# Side-chain replacements in a minibinder designed against a Fusobacterium RAMA domain-containing protein

Target, from the Fusobacterium RAMA domain-containing protein: MITELLLEVKPPKVPLKKLIEKGYIKENQELYAKDGNEKARVLNNGDVFDGVEKLSIHKMSAKILKKSNNNGWDFFYVMNNGKLVLLDDLRYQYDKEINND

Starting minibinder, 89 residues: SRLARELAQALGDVADFIFDYALGPVQESAMMLAEEVSRYGPVPEEVAERFVRDVRAEVPRLKDPDDRRLLRRLIRRFRRAARRAARAQ

Predicted starting complex, target first:
């Protein structure tokens, strides 16, 4: 039913700090934009650092895009085996593994 | 102003939490409200109260008690900042 699909609420996901704690992301891990250029590095507390300041992935992506706000999960990539992987896709893989799907 | 900056910061922290936990029902409203505050500063109290109510409804969906406690604290800080800014107009 189309109405049920529009009203479906997905369960909460996990923050970047959780991925770090579980070893999916490392301290100082490089984060890239879609253009393939490194933009920031991961800090242990789940913030990221661009060489100037420490911000959440959301505030950092908003800064780079020159917007008031942004969802950083849809902006940053990690390098995995020579290929860029969207940060949110890495989170999806984590969610799938802990839920045995 | 100081009140406007405090409001923007408090809202930004709520929005960060919403994005981090992918709280779908409130993601768009958080983005829209953050843009509104960025452009216009204070928002009407009834707008802020509606947002508080909507975000508070997400609290039970968080599995970790520490996360629930954090979100409640962020909501209270935002509500207080929004009321102060609105009443200073």
């Amino acid at each position: 039913m189309i109405t049920e699909l529009l009203l479906e609420v997905k369960p909460p996901k996990v923050p970047l700090k959780k991925l770090i704690e579980k070893g999916y992301i490392k301290e100082n891990q490089e984060l890239y934009a879609k253009d393939g250029n490194e933009k920031a590095r991961v800090l242990n507390n789940g913030d990221v650092f661009d060489g100037v300041e420490k911000l959440s992935i959301h505030k950092m992506s908003a800064k780079i895009l020159k917007k008031s706000n942004n969802n950083g999960w849809d902006f940053f990539y990690v390098m995995n085996n020579g290929k860029l992987v969207l940060l949110d896709d890495l989170r999806y893989q984590y969610d799938k593994e802990i839920n045995n799907d | 102003s100081r009140l406007a900056r405090e409001l923007a910061q408090a809202l930004g922290d709520v929005a960060d939490f919403i994005f981090d936990y992918a709280l779908g029902p409130v993601q768009e409203s958080a983005m829209m409200l953050a843009e509104e505050v960025s452009r216009y500063g204070p928002v009407p109290e009834e707008v802020a109260e509606r947002f508080v109510r909507d975000v508070r409804a997400e609290v039970p969906r968080l599995k970790d008690p520490d996360d629930r406690r954090l979100l409640r604290r962020l909501i209270r800080r935002f509500r207080r900042a929004a009321r102060r800014a609105a009443r200073a107009q």

The site comprised a lysine- and proline-rich target loop (K10 to P15), an asparagine-rich loop (S68 to W73), the loop residue S56 and the helical residues H58, K59 and R91. Binder helix 1 placed D13 and D16 at target K59, and F19 and D20 at target H58. Binder helix 2 reached target V9 through P25, and target N69 and S68 through M31, A34 and E35.

All structures and outcomes described here were computed, and binding was never measured. Each candidate was made from, and compared with, the incumbent, the best design up to that point.

## 1. Q9Y and D20H

Replacements Q9Y and D20H, both in helix 1, gave a large predicted loss, and the starting design was retained. Binder Q9 had only grazed target K59, whereas D20 had rested against target P15 and hydrogen-bonded to H58 and, through its backbone, R91. The candidate could not be placed reliably. Removal of the aspartate was the likelier cause, although the replacements were not separated.

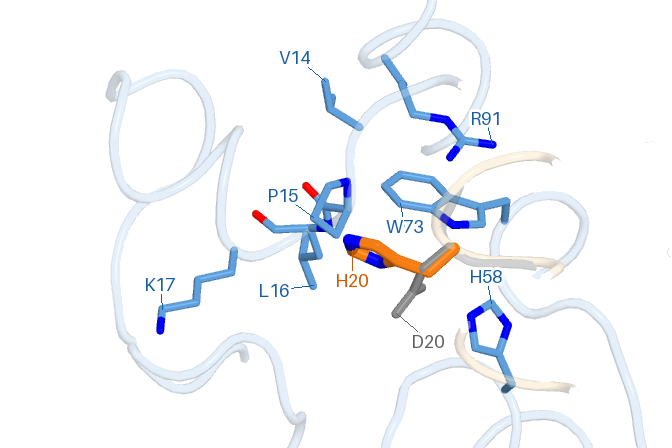
D20H overlaid on the earlier design's pose, with the old side chain in gray, the new one in orange and target residues, including P15, H58, W73 and R91, in blue. Dashes in these pictures mark polar contacts in a single prediction; the text goes by what most predictions agree on, which may be fewer bonds.

## 2. G24E

The G24E candidate ranked better and became the incumbent. Glycine, at the start of helix 2, had made no consistent target contact, while glutamate hydrogen-bonded to the backbone of target K10. A carboxylate can accept a bond from a backbone amide, and its charge probably suited this lysine-rich loop.

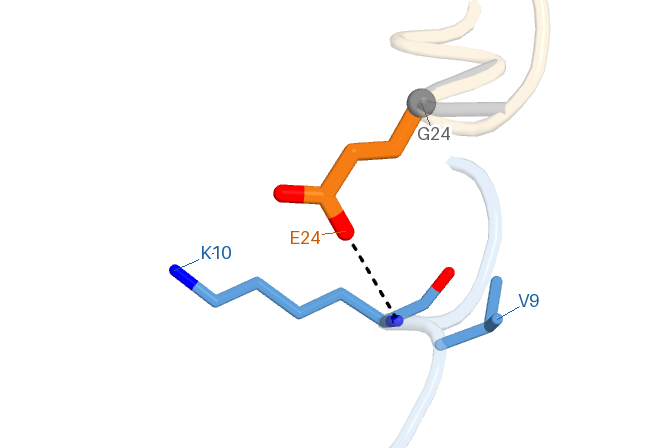
G24E beside target V9 and K10.

## 3. M31Y

M31Y, in helix 2, produced a predicted loss and was dropped. Tyrosine lay against target N69, but the hydrogen bond from the binder backbone to that residue disappeared. The rigid ring may have hindered a close approach that flexible methionine allowed.

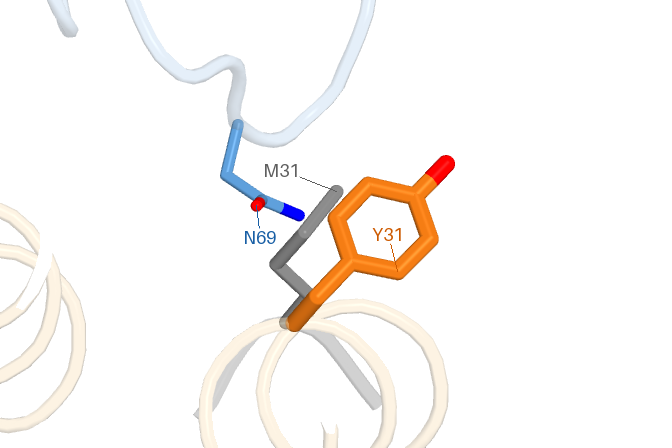
M31Y beside target N69.

## 4. E35F and L62I

With E35F in helix 2 and L62I in a loop, the design ranked far worse and was discarded. Phenylalanine could not reproduce the glutamate's hydrogen bond to target S68, and isoleucine gave up the leucine's contact with target P12. Binder F19 gained contact with target N69, but binder E24 and M31 lost their hydrogen bonds and P25 left target V9. Neither replacement could be blamed alone.

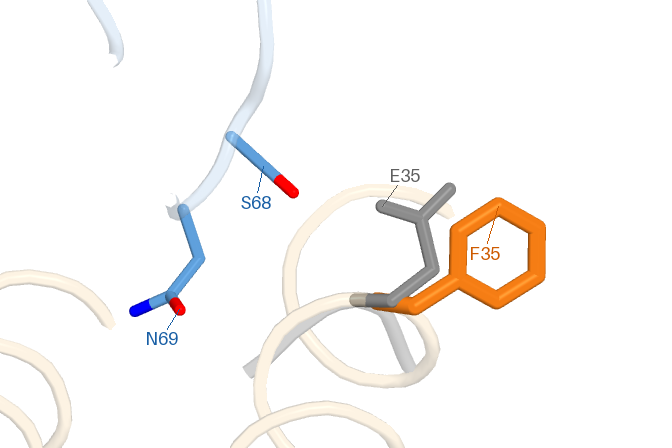
E35F with target S68 and N69.

## 5. F19L and A22G

Combining F19L in helix 1 with A22G in the following loop left the ranking about level, so the incumbent stayed. Leucine kept contact with target H58 and N71, lost N70 and made a backbone hydrogen bond to W73. Glycine only brushed target K13, where alanine had rested. Elsewhere, binder D20 exchanged its side-chain hydrogen bond for backbone ones, and E24 lost its bond to target K10. These shifts may have offset one another.

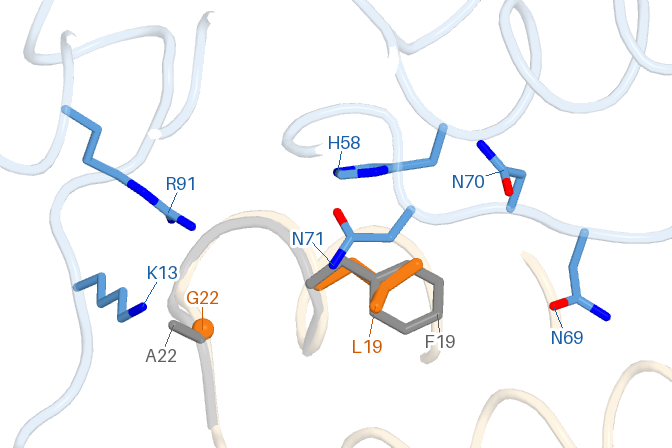
F19L and A22G with target K13, H58, N69 to N71 and R91.

## 6. E35Q

A predicted loss followed E35Q, which was not kept. Glutamine only skimmed target S68 and N69, without the hydrogen bond to S68, and binder E24 also lost its bond to target K10. Because glutamine is nearly the size of glutamate, the result suggested that the charged carboxylate, a stronger acceptor, mattered here.

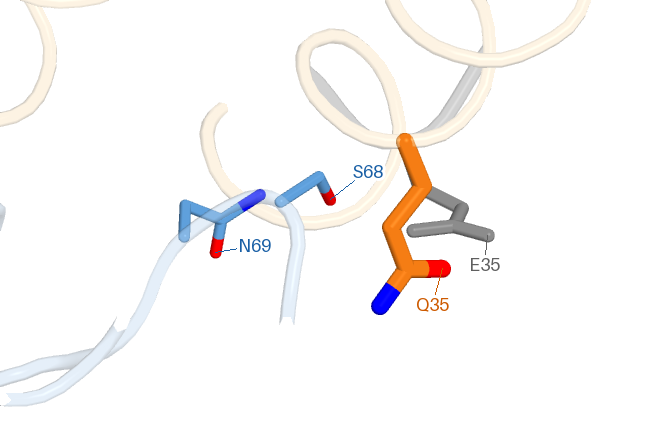
E35Q near target S68 and N69.

## 7. D13E and L62E

The candidate carrying D13E and L62E ranked far worse and was set aside. Lengthening the helix 1 acid broke its salt bridge with target K59, while loop position 62 traded contact with target P12 for a salt bridge with K13. Binder Y21, L23 and E24 also lost interactions along that target loop. The new ion pair apparently did not compensate, though each replacement's share was unresolved.

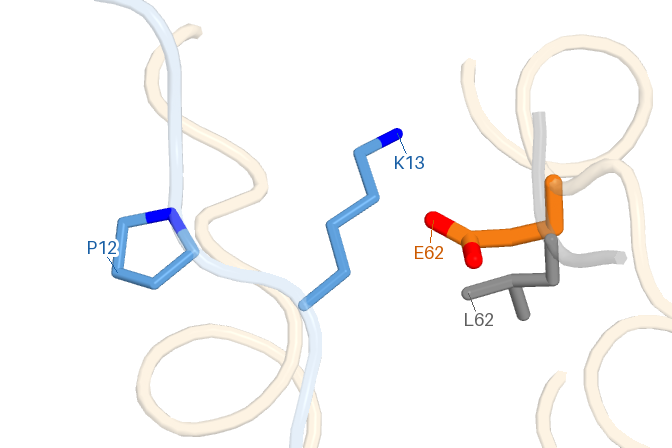
L62E with target P12 and K13.

## 8. G12D

G12D, in helix 1, ranked worse and was not adopted. Aspartate settled against target K59, which glycine had scarcely reached, and binder D20 gained backbone hydrogen bonds to target H58 and W73. These added contacts did not explain the loss.

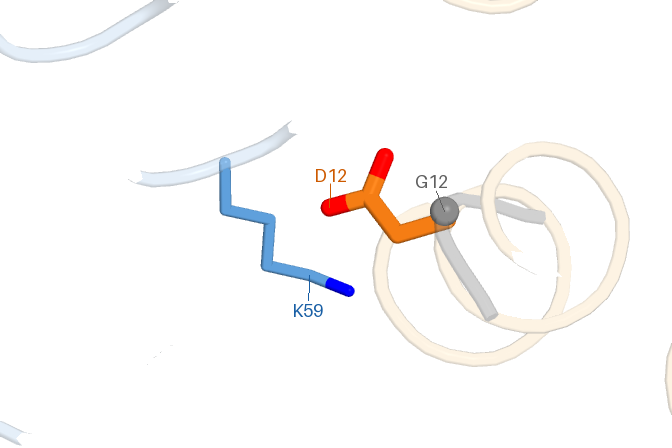
G12D beside target K59.

## 9. M31D and S38L

Together, the helix 2 replacements M31D and S38L caused a large predicted loss, leaving the incumbent in place. Position 31 now bonded to target N69 through its side chain instead of its backbone, and leucine pressed against target S68, which serine had only grazed. Binder E24 lost its bond to target K10. Shielding a charge or a polar surface from water may have been costly, but neither effect was isolated.

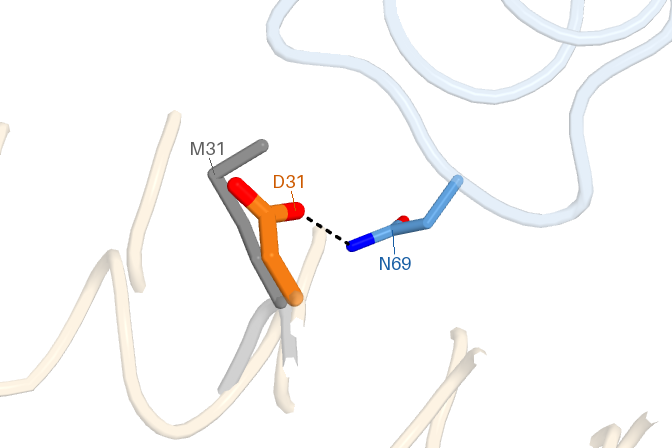
M31D beside target N69.

## 10. F19L

On its own, F19L made no appreciable difference to the ranking, and phenylalanine was retained. Leucine again contacted target H58 and N71 and formed a backbone hydrogen bond to W73. It relinquished target N70, which binder M31 picked up. An aromatic ring therefore seemed dispensable when another sizeable hydrophobic group took its place.

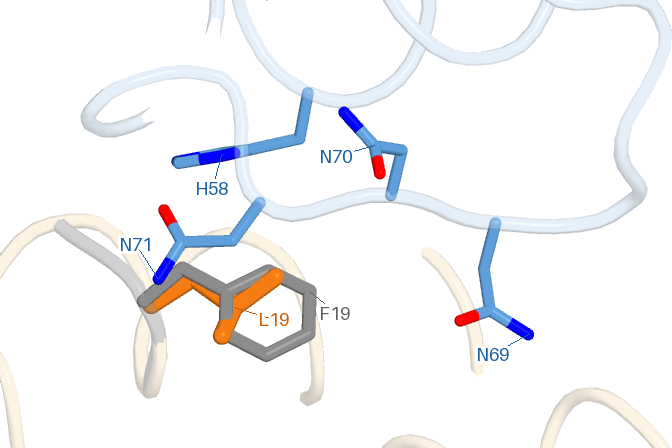
F19L with target H58, N69, N70 and N71.

## 11. D20F

The single replacement D20F ranked far worse and was rejected. Aspartate had nestled against target P15 and H58, with hydrogen bonds to H58 and R91, but with phenylalanine no dependable binding arrangement emerged. As in candidate 1, a ring appeared to be a poor substitute for a small, charged acceptor.

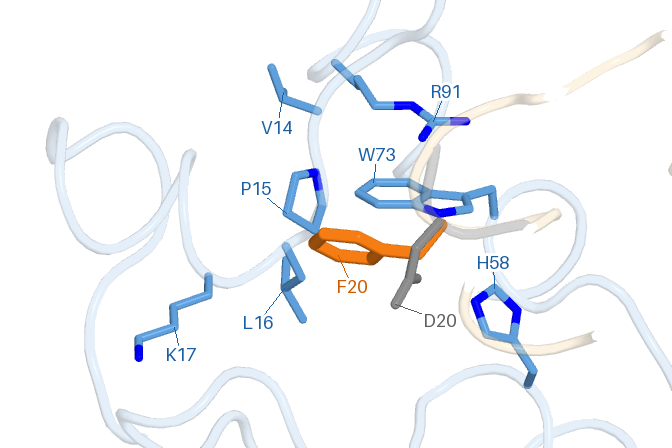
D20F overlaid on the earlier design's pose, among target residues including P15, H58, W73 and R91.

## 12. E24W

Introducing E24W led to a predicted loss, so glutamate stayed. Tryptophan leaned on target K10 without the hydrogen bond to its backbone. Glutamate had now outranked both glycine and tryptophan, suggesting that polarity or charge served this position better than bulk.

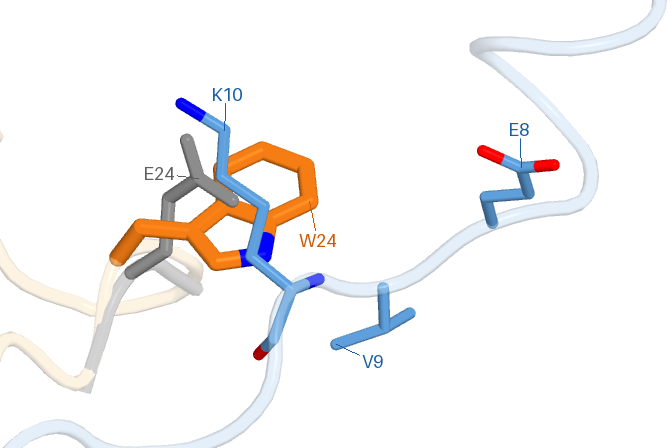
E24W with target E8, V9 and K10.

## 13. F19Q and D20L

Paired in helix 1, F19Q and D20L ranked far worse and were discarded. The original residues had both contacted target H58, whereas the candidate's placement was too uncertain to assign contacts. This matched the other replacements of binder D20, although glutamine at position 19 may have contributed.

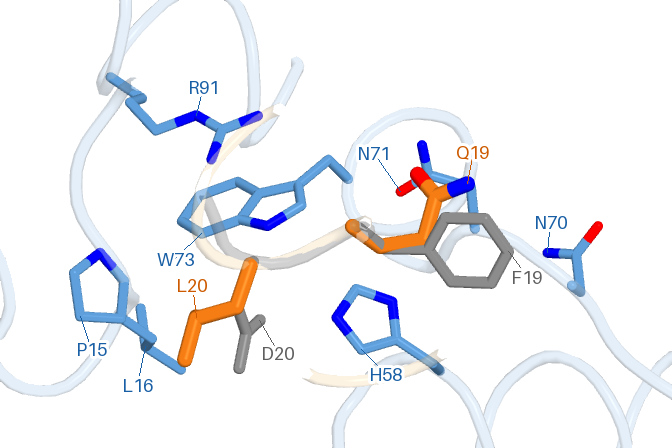
F19Q and D20L overlaid on the earlier design's pose, near target P15, H58, N70, N71, W73 and R91.

## 14. Q9N and E35L

For Q9N with E35L, the result was a predicted loss, and neither was kept. The shorter asparagine lost a marginal contact with target K59, and leucine, whose side chain cannot hydrogen-bond, only brushed target S68 and N69. Given candidate 6, the missing glutamate was a plausible cause.

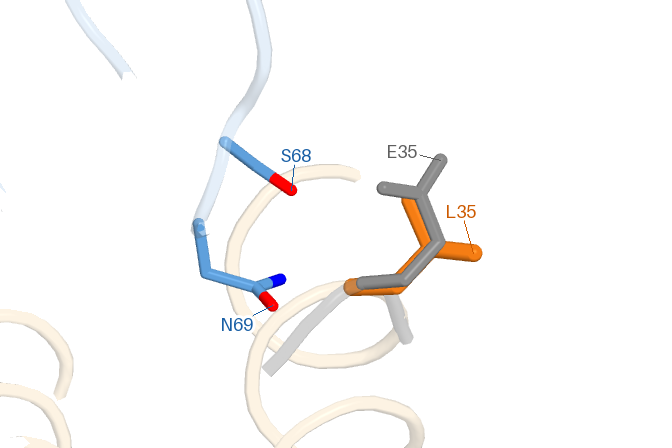
E35L near target S68 and N69.

## 15. F19T and M31Q

F19T and M31Q brought a large predicted loss, and the incumbent stood. Threonine still met target H58 and N71 but not N70, while position 31 lost its backbone hydrogen bond to target N69. Binder A34 and E35 lost their interactions with the same loop. Helix 2 may have loosened its hold, through either replacement or both.

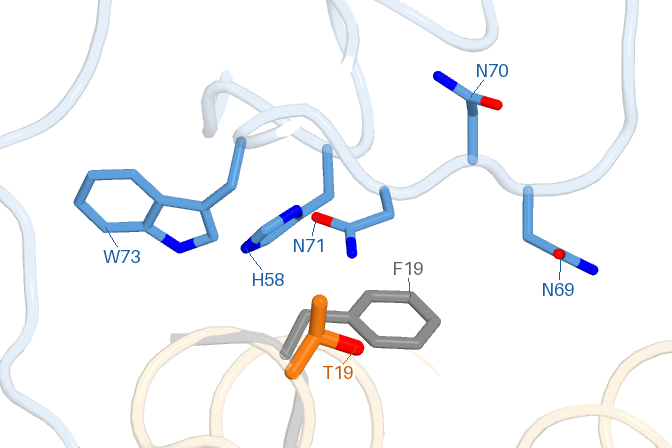
F19T with target H58, N69 to N71 and W73.

## 16. A15L and A22R

A15L in helix 1 and A22R in the adjoining loop yielded a predicted gain, and both were carried forward. Leucine reached target N69, where alanine had made no lasting contact. Arginine kept the contact with target K13 and added P11, despite approaching the like charge of R91. Binder Y21 and M31 gained packing against target K13 and N69, respectively, while binder Y21 and E24 lost hydrogen bonds and L23 left target P12. Added packing probably outweighed these costs, but neither replacement was tested alone.

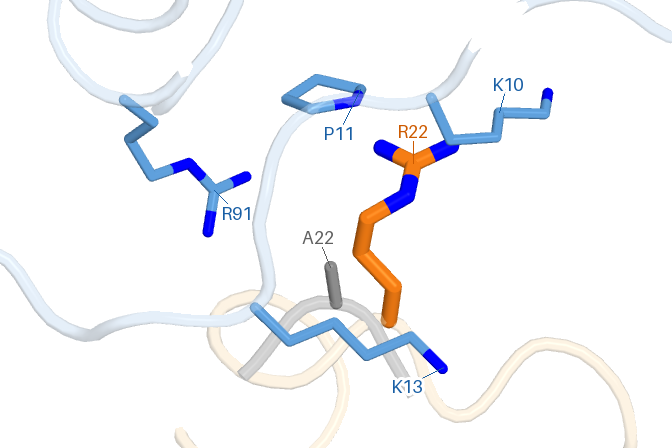
A22R with target K10, P11, K13 and R91.

## 17. L15N and S38E

Against the new incumbent, L15N with S38E ranked far worse and was dropped. Asparagine lost the leucine's contact with target N69. Glutamate at position 38 hydrogen-bonded to the backbone and side chain of target S68, but binder E35 lost its own bond there. The neighbouring acids may have competed, an effect that could not be separated from removal of the leucine.

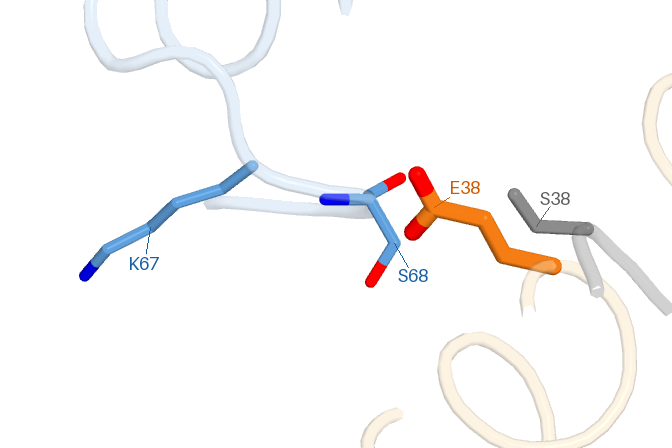
S38E beside target K67 and S68.

## The resulting design and what the predictions favored

Candidate 16, carrying A15L, A22R and G24E, was the best overall. It ranked far better than the start, and its interface was predicted with confidence.

Final sequence: SRLARELAQALGDVLDFIFDYRLEPVQESAMMLAEEVSRYGPVPEEVAERFVRDVRAEVPRLKDPDDRRLLRRLIRRFRRAARRAARAQ

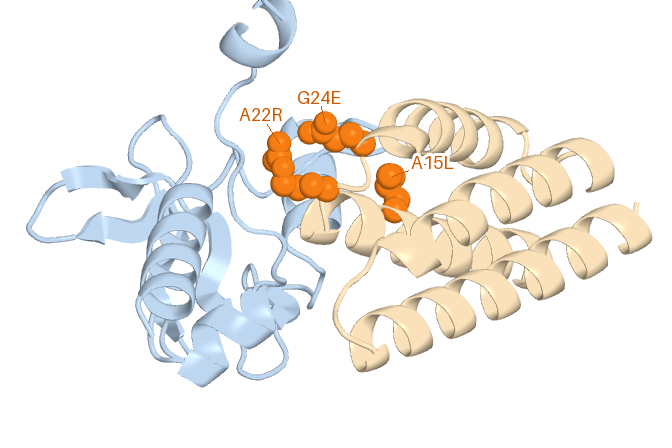
The whole final complex, with the target in pale blue, the binder in pale orange and side chains that differ from the start as orange spheres.

The predictions favored precisely placed acids against this basic, polar site. Binder D20 appeared central: it hydrogen-bonded to target H58, W73 and, through its backbone, R91 in the final model, and no candidate lacking it could be placed reliably. Binder D13 and D16 formed salt bridges with target K59, though D16 was never varied and D13 only in a pair. Glutamate was preferred at binder position 24, which ended in a salt bridge with target K10, and at position 35, which bonded to target S68.

Around these acids, the predictions favored side chains with ample nonpolar surface: phenylalanine or leucine at binder position 19 against target H58 and N71, methionine at 31 against target N69, and leucine at 15 together with arginine at 22, against the asparagine-rich and lysine-rich loops respectively.

They disfavored rings or hydrophobic residues at binder position 20, neutral residues at 35, the large aromatics tried at 24 and 31, and aspartate at 12. Changes at 38 and 62 also fared poorly, though they were tested only in pairs. A new hydrogen bond or salt bridge did not ensure a predicted gain, particularly when established contacts were lost with it.